# Designing a Binder for a Gamma-Glutamylcyclotransferase Family Protein

Target, a gamma-glutamylcyclotransferase family protein from Bacillaceae: MNKTFHVFVYGTLRQHEPNHYLLKKAKCLARQCWTYGVLYDTGFRYPAMVSGTKQRVYGELYEVNEDQLKRLDWLEGYEGEGMANEYDRIIQTVYTDSGTVQAYMYVYSPEKVTTLTEIKSGDWKCHKLSKE

Starting binder, a 78-residue minibinder: MKKISKKDLLFALLDHVESGGFSDLVEAIEKGDEIAMDIYIDQGIKSLKSKYGYEDLDKEEAKEILKKAVEFYEEENQ

Modelled complex:
């Protein structure tokens, strides 16, 4: 039996971004969706979000299998709950044109963003274009 | 002083490959064998030191990260 998971991606895993190869065989459920949170620029050509309640982070939604989820965990530096993770993997509501879904996403903890620049638009691709 | 992460290293390596992300890196490695891999790792480490001030980077750890990324890329493109 093939177990599947929903994953919301907002940065370098998005279509046409450098790490999207990890999702090349995954089913894209929504090309435009959002979740509550605040997006930050890490200064290293990739973003990080913090979970929130007022602002929006825009991204894409994919259906992945267990092997694909493990590869995403590897990239994001998630080793498990309570570990010294680079990104934590959480589940929260994602809003799509077709309705809502619970999805995994990779977030920073609030203390990791205290010196980072907020991306007020909540959209990594738009932010990169405006920096040109 | 920022601790090196997997993403930091991988993106420092991508600065030395043309567009296309990991596909260009994998192709260069496949054509150039271990010598090309060493060159890309050295370039990435140099970039992290000069642009971002990282010190005491472990080249063998960097090689393991790159090998894993290439392995995943090849599996997704088989």
């Amino acid at each position: 039996m093939n177990k599947t998971f929903h994953v919301f991606v907002y940065g370098t895993l998005r279509q046409h971004e450098p790490n999207h190869y990890l999702l090349k065989k995954a089913k894209c459920l929504a090309r435009q969706c959002w979740t509550y949170g605040v997006l930050y620029d890490t200064g290293f050509r990739y973003p990080a979000m913090v979970s929130g309640t007022k602002q929006r982070v825009y991204g894409e939604l994919y259906e992945v299998n267990e092997d694909q989820l493990k590869r995403l965990d590897w990239l994001e530096g998630y080793e498990g709950e309570g570990m010294a993770n680079e990104y934590d993997r959480i589940i929260q509501t994602v809003y799509t044109d077709s309705g809502t879904v619970q999805a995994y996403m990779y977030v920073y903890s609030p203390e990791k963003v205290t010196t980072l620049t907020e991306i007020k638009s909540g959209d990594w691709k738009c932010h990169k274009l405006s920096k040109e | 002083m920022k601790k090196i992460s997997k993403k930091d290293l991988l993106f420092a390596l991508l600065d030395h490959v043309e567009s296309g992300g990991f596909s260009d890196l994998v192709e260069a490695i496949e054509k150039g064998d271990e010598i090309a891999m060493d060159i890309y790792i050295d370039q990435g480490i140099k970039s992290l030191k000069s642009k971002y001030g990282y010190e005491d980077l472990d080249k063998e750890e960097a090689k393991e990260i790159l090998k894993k990324a290439v392995e995943f890329y090849e599996e997704e493109n088989q």

The structures and the binding outcomes below are all computed; none has been measured.

## 1. K7G + A69I + F72I

With K7G + A69I + F72I, is binding to the target predicted to be tightened or loosened?

Prediction: Loosened, by the look of it. The working design stays as it was. In helix 1, the binder's K7 packs on the target's Y46, L75 and Y87 and forms a salt bridge with E76. In helix 4, A69 packs on W74, and F72 covers L22, R71 and W74. The variant's pose is too uncertain to show what replaces these contacts. Glycine has no side chain to carry K7's charge, which may be part of the loss, but the three replacements can't be separated.

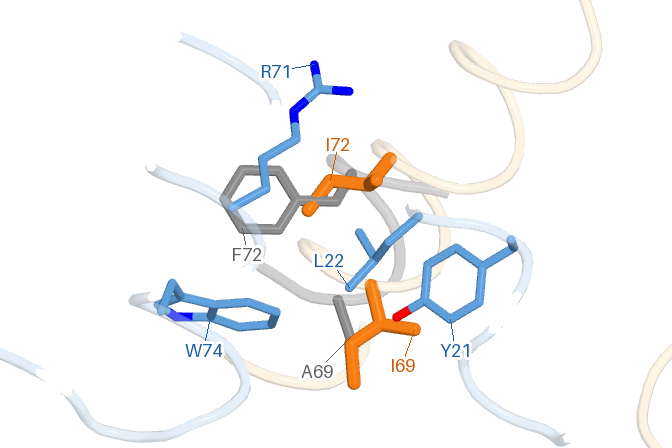
Close-up of F72I and A69I near the target's Y21, L22, R71 and W74, with old side chains gray, new ones orange and target residues blue. The close-ups each come from a single predicted structure, whose polar contacts are dashed; the text goes by what most predictions agree on, which may be fewer bonds.

## 2. K2Y + K6S

Does K2Y + K6S weaken predicted binding?

Prediction: Yes, it does. The working design is unchanged. K2, in the binder's opening loop, has no steady contact with the target. K6, in helix 1, packs on the target's W74 and hydrogen-bonds to its backbone. The new contacts can't be read with confidence. Serine is much shorter than lysine, so it probably covers less of W74, though K2Y may also matter.

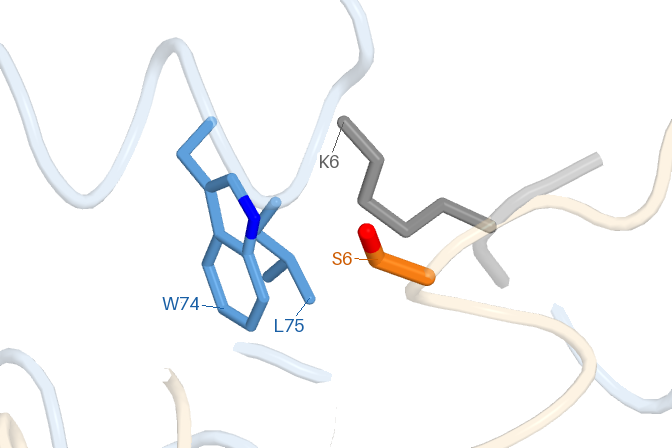
Close-up of K6S near the target's W74 and L75.

## 3. D8W + F72E

Is the binder predicted to bind the target better with D8W + F72E?

Prediction: No, worse. Neither replacement is kept. D8, in helix 1, packs on the target's F44 and Y46 and hydrogen-bonds to Y46. F72, in helix 4, lies against L22, R71 and W74. No reliable placement emerges for the new side chains. Glutamate could pair with R71, but its charge is a likely poor match for L22 and W74. How much D8W contributes is unknown.

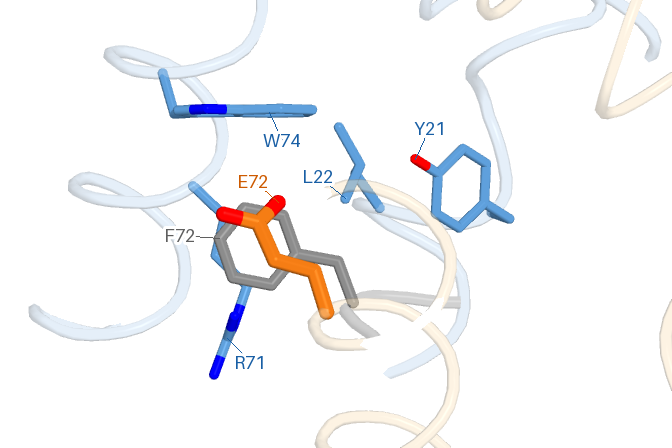
Close-up of F72E near the target's Y21, L22, R71 and W74.

## 4. K6E + K7M + Y52L

Up, down, or flat: predicted binding after K6E + K7M + Y52L?

Prediction: Down, and a long way. The working design stands. Three contacts are at stake: K6 on the target's W74, K7 on Y46, L75, Y87 and E76, and Y52, in helix 3, on F44. The variant's interface is not modelled confidently. Methionine can't form K7's salt bridge with E76, a plausible part of the drop, but the round doesn't isolate it.

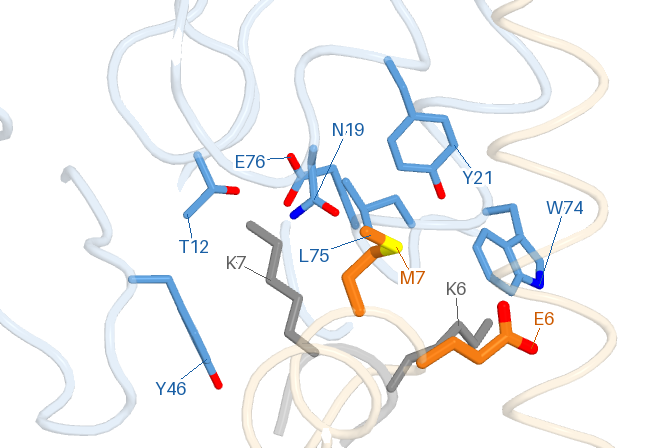
Close-up of K7M and K6E, with the variant laid onto the earlier design's pose, near the target's T12, N19, Y21, Y46, W74, L75 and E76.

## 5. K6L + Q78D

With K6L + Q78D, is binding to the target predicted to be tightened or loosened?

Prediction: Loosened, by the look of it. The working design carries on unaltered. K6 both packs on the target's W74 and hydrogen-bonds to its backbone. Q78, in the loop at the binder's end, makes a hydrogen bond to K25 through its own backbone. The new pose is uncertain. Leucine could still pack on W74, but its side chain can't hydrogen-bond, which may cost something here. Q78D remains a possible contributor.

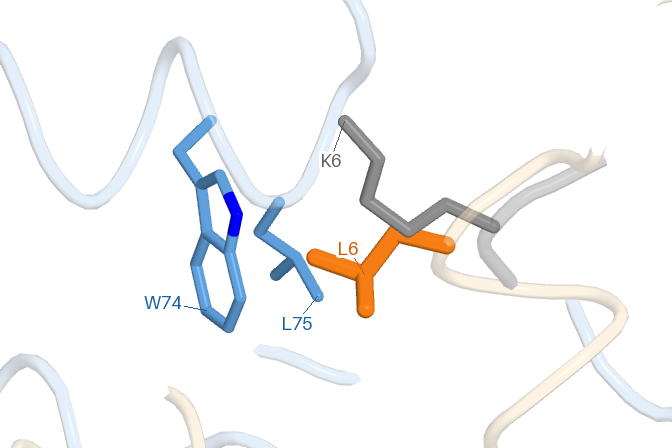
Close-up of K6L near the target's W74 and L75.

## 6. D8N + K51E + E76A

Does D8N + K51E + E76A weaken predicted binding?

Prediction: No, it strengthens it, by a large margin. All three replacements join the working design. N8 keeps the hydrogen bond to the target's Y46 and the packing on it, but loses F44. E51, in helix 3, only grazes F44, where K51 had no steady contact. In helix 4, A76 gives up E76's salt bridge with R71 and its packing on Y21 and L22, keeping faint touches on Y21, K24 and K25.

Elsewhere, K3 gains a salt bridge with the target's E79, S5 a hydrogen bond to E86, and K6 packing on L75. These gains may outweigh the losses, but no single replacement can claim them.

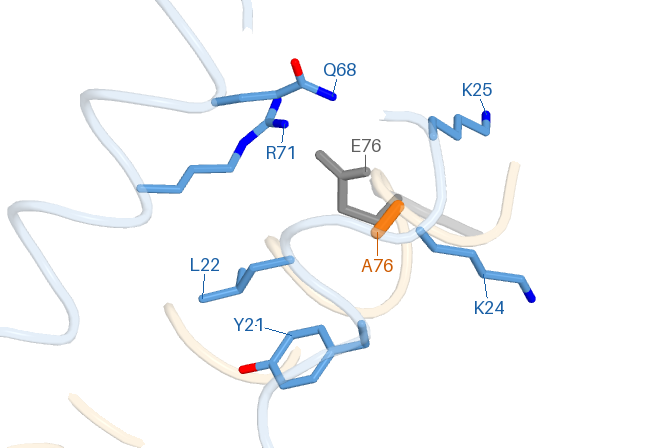
Close-up of E76A near the target's Y21, L22, K24, K25, Q68 and R71.

## 7. S5G + K6M

Is the binder predicted to bind the target better with S5G + K6M?

Prediction: No, far worse. Neither replacement is carried forward. G5 has only a faint contact with the target's E86, where S5 hydrogen-bonds. M6 still packs on W74 but leaves L75. K3 loses its salt bridge with E79, F22 its packing on Y21, and I65 its packing on W74. Y52 gains packing on R45 and Y54 on F44. Glycine lacks serine's hydroxyl, which probably explains the lost hydrogen bond, though not the whole drop.

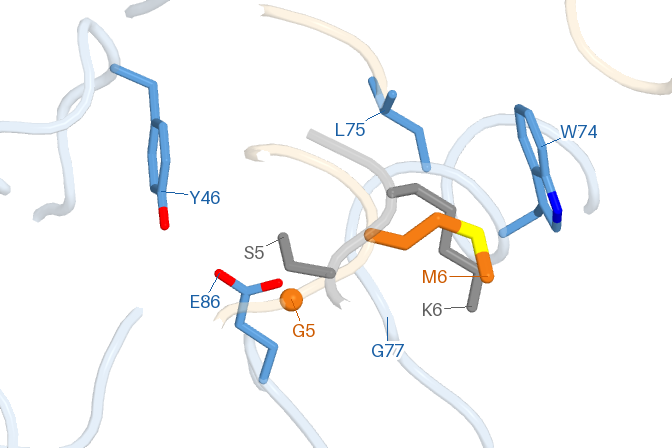
Close-up of K6M and S5G near the target's Y46, W74, L75, G77 and E86.

## 8. G21N + Q43K

Up, down, or flat: predicted binding after G21N + Q43K?

Prediction: Up, plainly. Both replacements enter the working design. Position 21 is in a loop and position 43 in helix 3, and neither has a steady contact with the target before or after. The contacts therefore don't explain the gain, and the two can't be told apart.

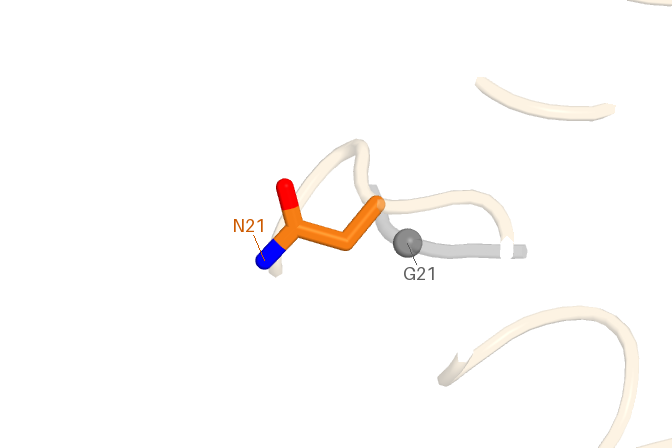
Close-up of G21N, with no target residue close enough to be drawn.

## 9. K6L + L10M + Y73I

With K6L + L10M + Y73I, is binding to the target predicted to be tightened or loosened?

Prediction: Loosened, by the look of it, and heavily. The working design remains in place. K6 packs on the target's W74 and L75, L10 only brushes N19 and L75, and Y73, in helix 4, packs on Y21. None of the replacements can be placed reliably. Isoleucine lacks tyrosine's aromatic ring, so contact with Y21 may suffer, but three changes at once leave the cause open.

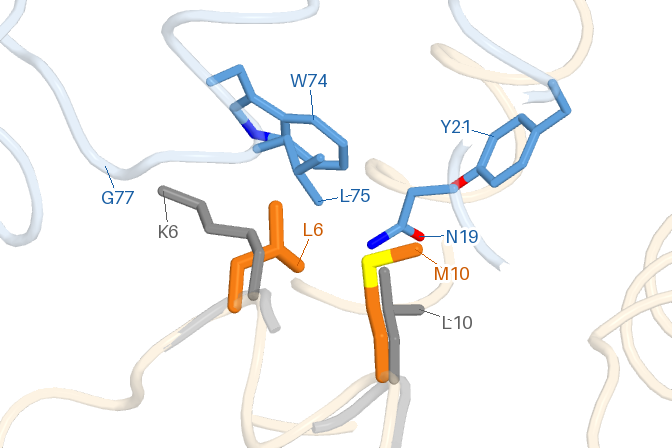
Close-up of K6L and L10M near the target's N19, Y21, W74, L75 and G77.

## 10. F22M + E30V

Does F22M + E30V weaken predicted binding?

Prediction: No, it strengthens it, plainly. The working design now includes both. M22, in helix 2, still packs on the target's Y21, as F22 did. Position 30, in the same helix, has no steady contact either way. K6 gains a hydrogen bond to the backbone of W74, and N77 packs on K24. Methionine is large and nonpolar, which probably lets it stand in for phenylalanine, but which replacement brings the improvement is unclear.

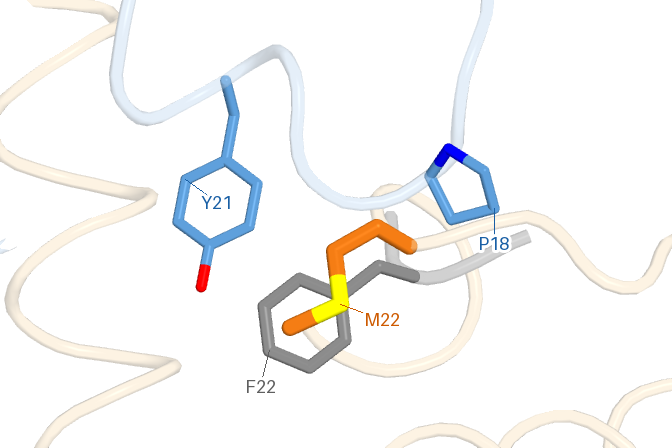
Close-up of F22M near the target's P18 and Y21.

## 11. K7E + N8R

Is the binder predicted to bind the target better with K7E + N8R?

Prediction: No, worse. The working design keeps K7 and N8. E7 hydrogen-bonds to the target's T12 and still packs on Y46 and L75, but it loses Y87 and the salt bridge with E76. R8 holds its hydrogen bond and packing on Y46 and adds F44. The likeliest problem is charge: E7 puts a second negative group near E76.

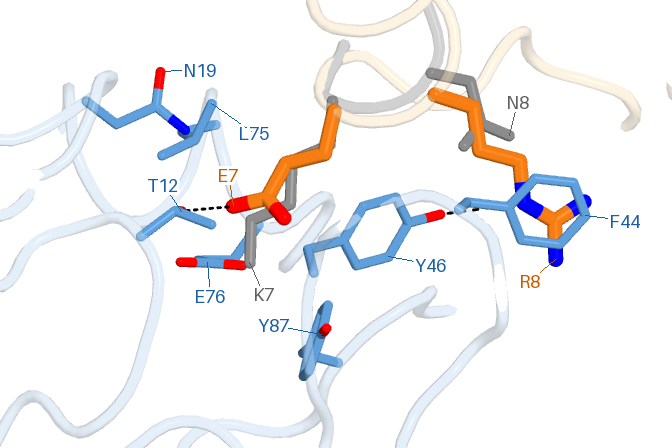
Close-up of K7E and N8R near the target's T12, N19, F44, Y46, L75, E76 and Y87.

## 12. E75K + Q78F

Up, down, or flat: predicted binding after E75K + Q78F?

Prediction: Down, and steeply. Both replacements are dropped. In helix 4, E75 forms a salt bridge with the target's R71 and a backbone hydrogen bond to K25; K75 only packs on R71. F78 makes a backbone hydrogen bond to K25, where Q78 had a passing touch. N8 gains F44, while K6 loses its hydrogen bond to W74's backbone and F72 loses L22. Lysine beside arginine sets like charges together, a probable part of the loss.

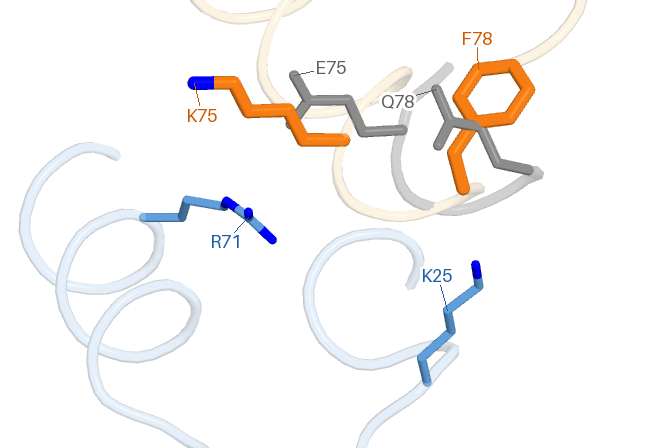
Close-up of E75K and Q78F near the target's K25 and R71.

## 13. F11L + K68L

With F11L + K68L, is binding to the target predicted to be tightened or loosened?

Prediction: Seemingly neither. The working design is left alone. L11, in helix 1, gives up the target's T12 but still packs on P18, R45 and Y46. L68, in helix 4, packs on W74 just as K68 did. E51 gains a salt bridge with R45. Leucine is nonpolar like phenylalanine, which may be why most of the packing survives.

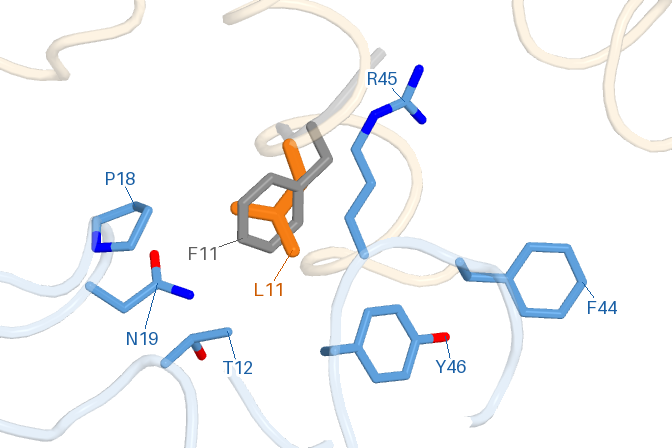
Close-up of F11L near the target's T12, P18, N19, F44, R45 and Y46.

## 14. F11D + Y73M

Does F11D + Y73M weaken predicted binding?

Prediction: Yes, it does. The working design retains F11 and Y73. D11 packs only on the target's R45, losing T12, P18 and Y46. M73 still packs on Y21. A76 gains packing on K24, but N77 loses it, and K6 loses its hydrogen bond to W74's backbone. Aspartate is small and charged, so it probably can't replace phenylalanine's broad nonpolar contact.

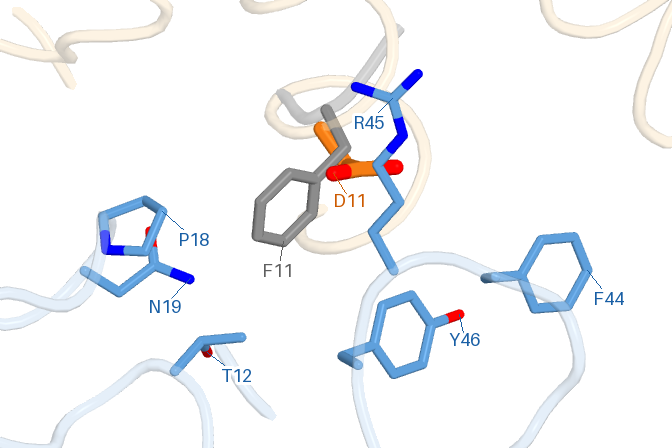
Close-up of F11D near the target's T12, P18, N19, F44, R45 and Y46.

## 15. F11L + N77E

Is the binder predicted to bind the target better with F11L + N77E?

Prediction: No, about the same. Nothing is carried forward. L11 again loses the target's T12 and keeps P18, R45 and Y46. E77, in helix 4, still packs on K24 and trades N77's hydrogen bond for a salt bridge, as suits opposite charges. N8 gains F44, L10 gains W74, and E51 pairs with R45. Why these extra contacts bring no predicted gain is not apparent.

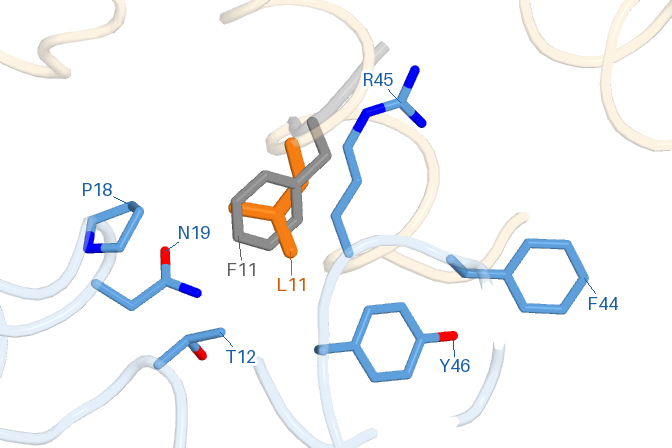
Close-up of F11L near the target's T12, P18, N19, F44, R45 and Y46.

## 16. S5W + Y73M + A76E

Up, down, or flat: predicted binding after S5W + Y73M + A76E?

Prediction: Down, by a wide margin. The working design holds. W5 has no steady contact, so S5's hydrogen bond to the target's E86 is gone. M73 still packs on Y21. E76 packs on K24, hydrogen-bonds to K25's backbone and forms a salt bridge with R71. Yet N8 loses Y46 and M22 loses Y21. Tryptophan's bulk may disturb the fit near E86, but the contacts don't settle which replacement does the harm.

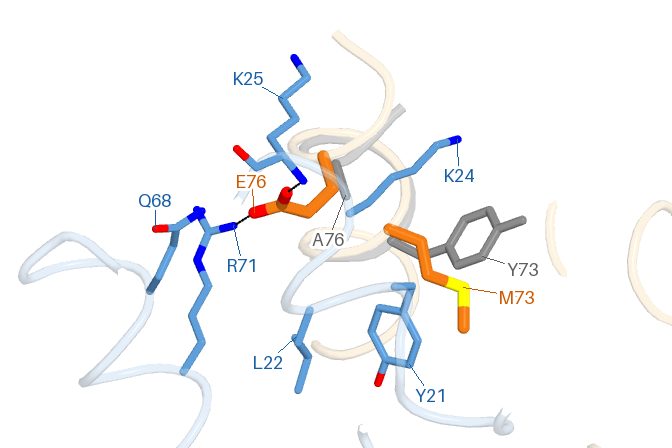
Close-up of A76E and Y73M near the target's Y21, L22, K24, K25, Q68 and R71.

## 17. M22E + K68Y

With M22E + K68Y, is binding to the target predicted to be tightened or loosened?

Prediction: Loosened, by the look of it, and severely. The working design does not change. M22 packs on the target's Y21, and K68 on W74. The modelled pose is too doubtful to say what the new side chains touch. Glutamate's charge is probably a poor substitute for methionine's nonpolar packing, although K68Y can't be cleared.

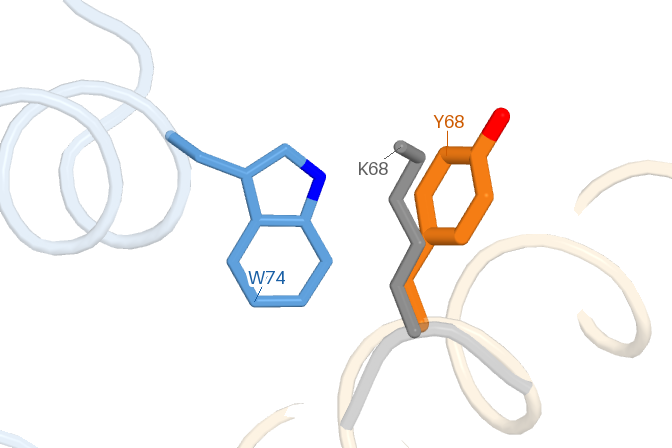
Close-up of K68Y near the target's W74.

## 18. N8Q + I45E + F72Q

Does N8Q + I45E + F72Q weaken predicted binding?

Prediction: Yes, it does, and by a lot. None of the three is kept. Q8 packs on the target's F44 and Y46 but loses the hydrogen bond to Y46. Position 45, in helix 3, has no steady contact before or after. Q72 keeps R71 and W74 but loses L22, which A76 picks up. K3 loses its salt bridge with E79, K6 its packing on L75, and E75 its backbone hydrogen bond to K25. Glutamine is polar, so it probably suits L22 less well than phenylalanine does.

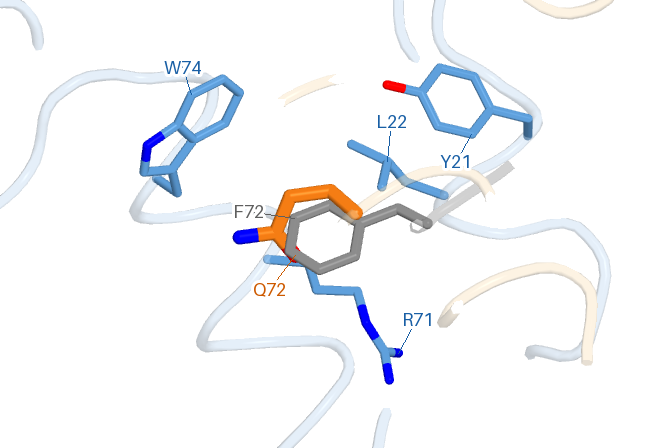
Close-up of F72Q near the target's Y21, L22, R71 and W74.

## The best design

The best design is the one reached in round 10. It differs from the start by D8N, G21N, F22M, E30V, Q43K, K51E and E76A, and is predicted to bind far better.

Final binder: MKKISKKNLLFALLDHVESGNMSDLVEAIVKGDEIAMDIYIDKGIKSLKSEYGYEDLDKEEAKEILKKAVEFYEEANQ

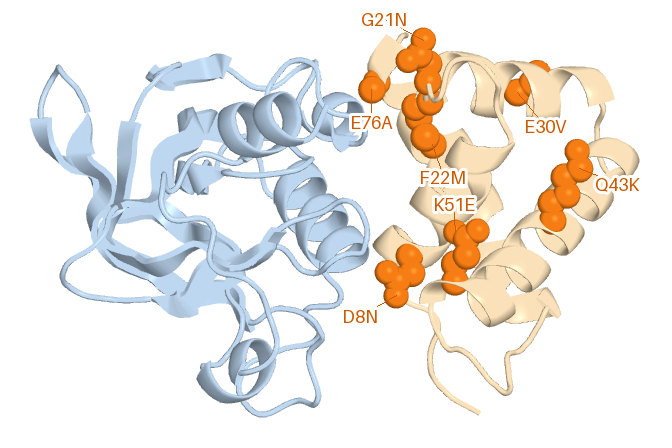
The whole final complex, with the target pale blue, the binder pale orange and the side chains that differ from the start shown as orange spheres.

## What this target wants from a binder

The predictions favor a binder whose helices 1 and 4 carry most of the interface, with charges matched to the target's and nonpolar side chains over its exposed rings.

In helix 1, lysine looks best at 6, against W74 and L75: serine, glutamate, leucine and methionine all appear in losing rounds, always with partners. Lysine also suits 7, where it pairs with E76; glutamate there invites repulsion. Asparagine at 8 serves Y46 well. Position 11 wants a nonpolar side chain: leucine roughly matches phenylalanine, while aspartate sits in a losing round. Near the start of the chain, K3 can pair with E79, and S5 can hydrogen-bond to E86.

In helix 4, phenylalanine at 72 covers L22, R71 and W74, and isoleucine, glutamate and glutamine there all come with losses. E75 answers R71, so a positive charge is best avoided. Position 68 tolerates lysine or leucine against W74. Position 77 accepts asparagine or glutamate near K24. Tyrosine at 73 is the safer choice, though methionine keeps its contact with Y21. In helix 2, phenylalanine or methionine at 22 can pack on Y21, while glutamate is a risk.

Two cautions remain. Most replacements came in groups, so the blame for any one is tentative. And contacts alone don't decide the outcome: alanine at 76 touches less than glutamate yet belongs to the best design, and G21N + Q43K helps without touching the target.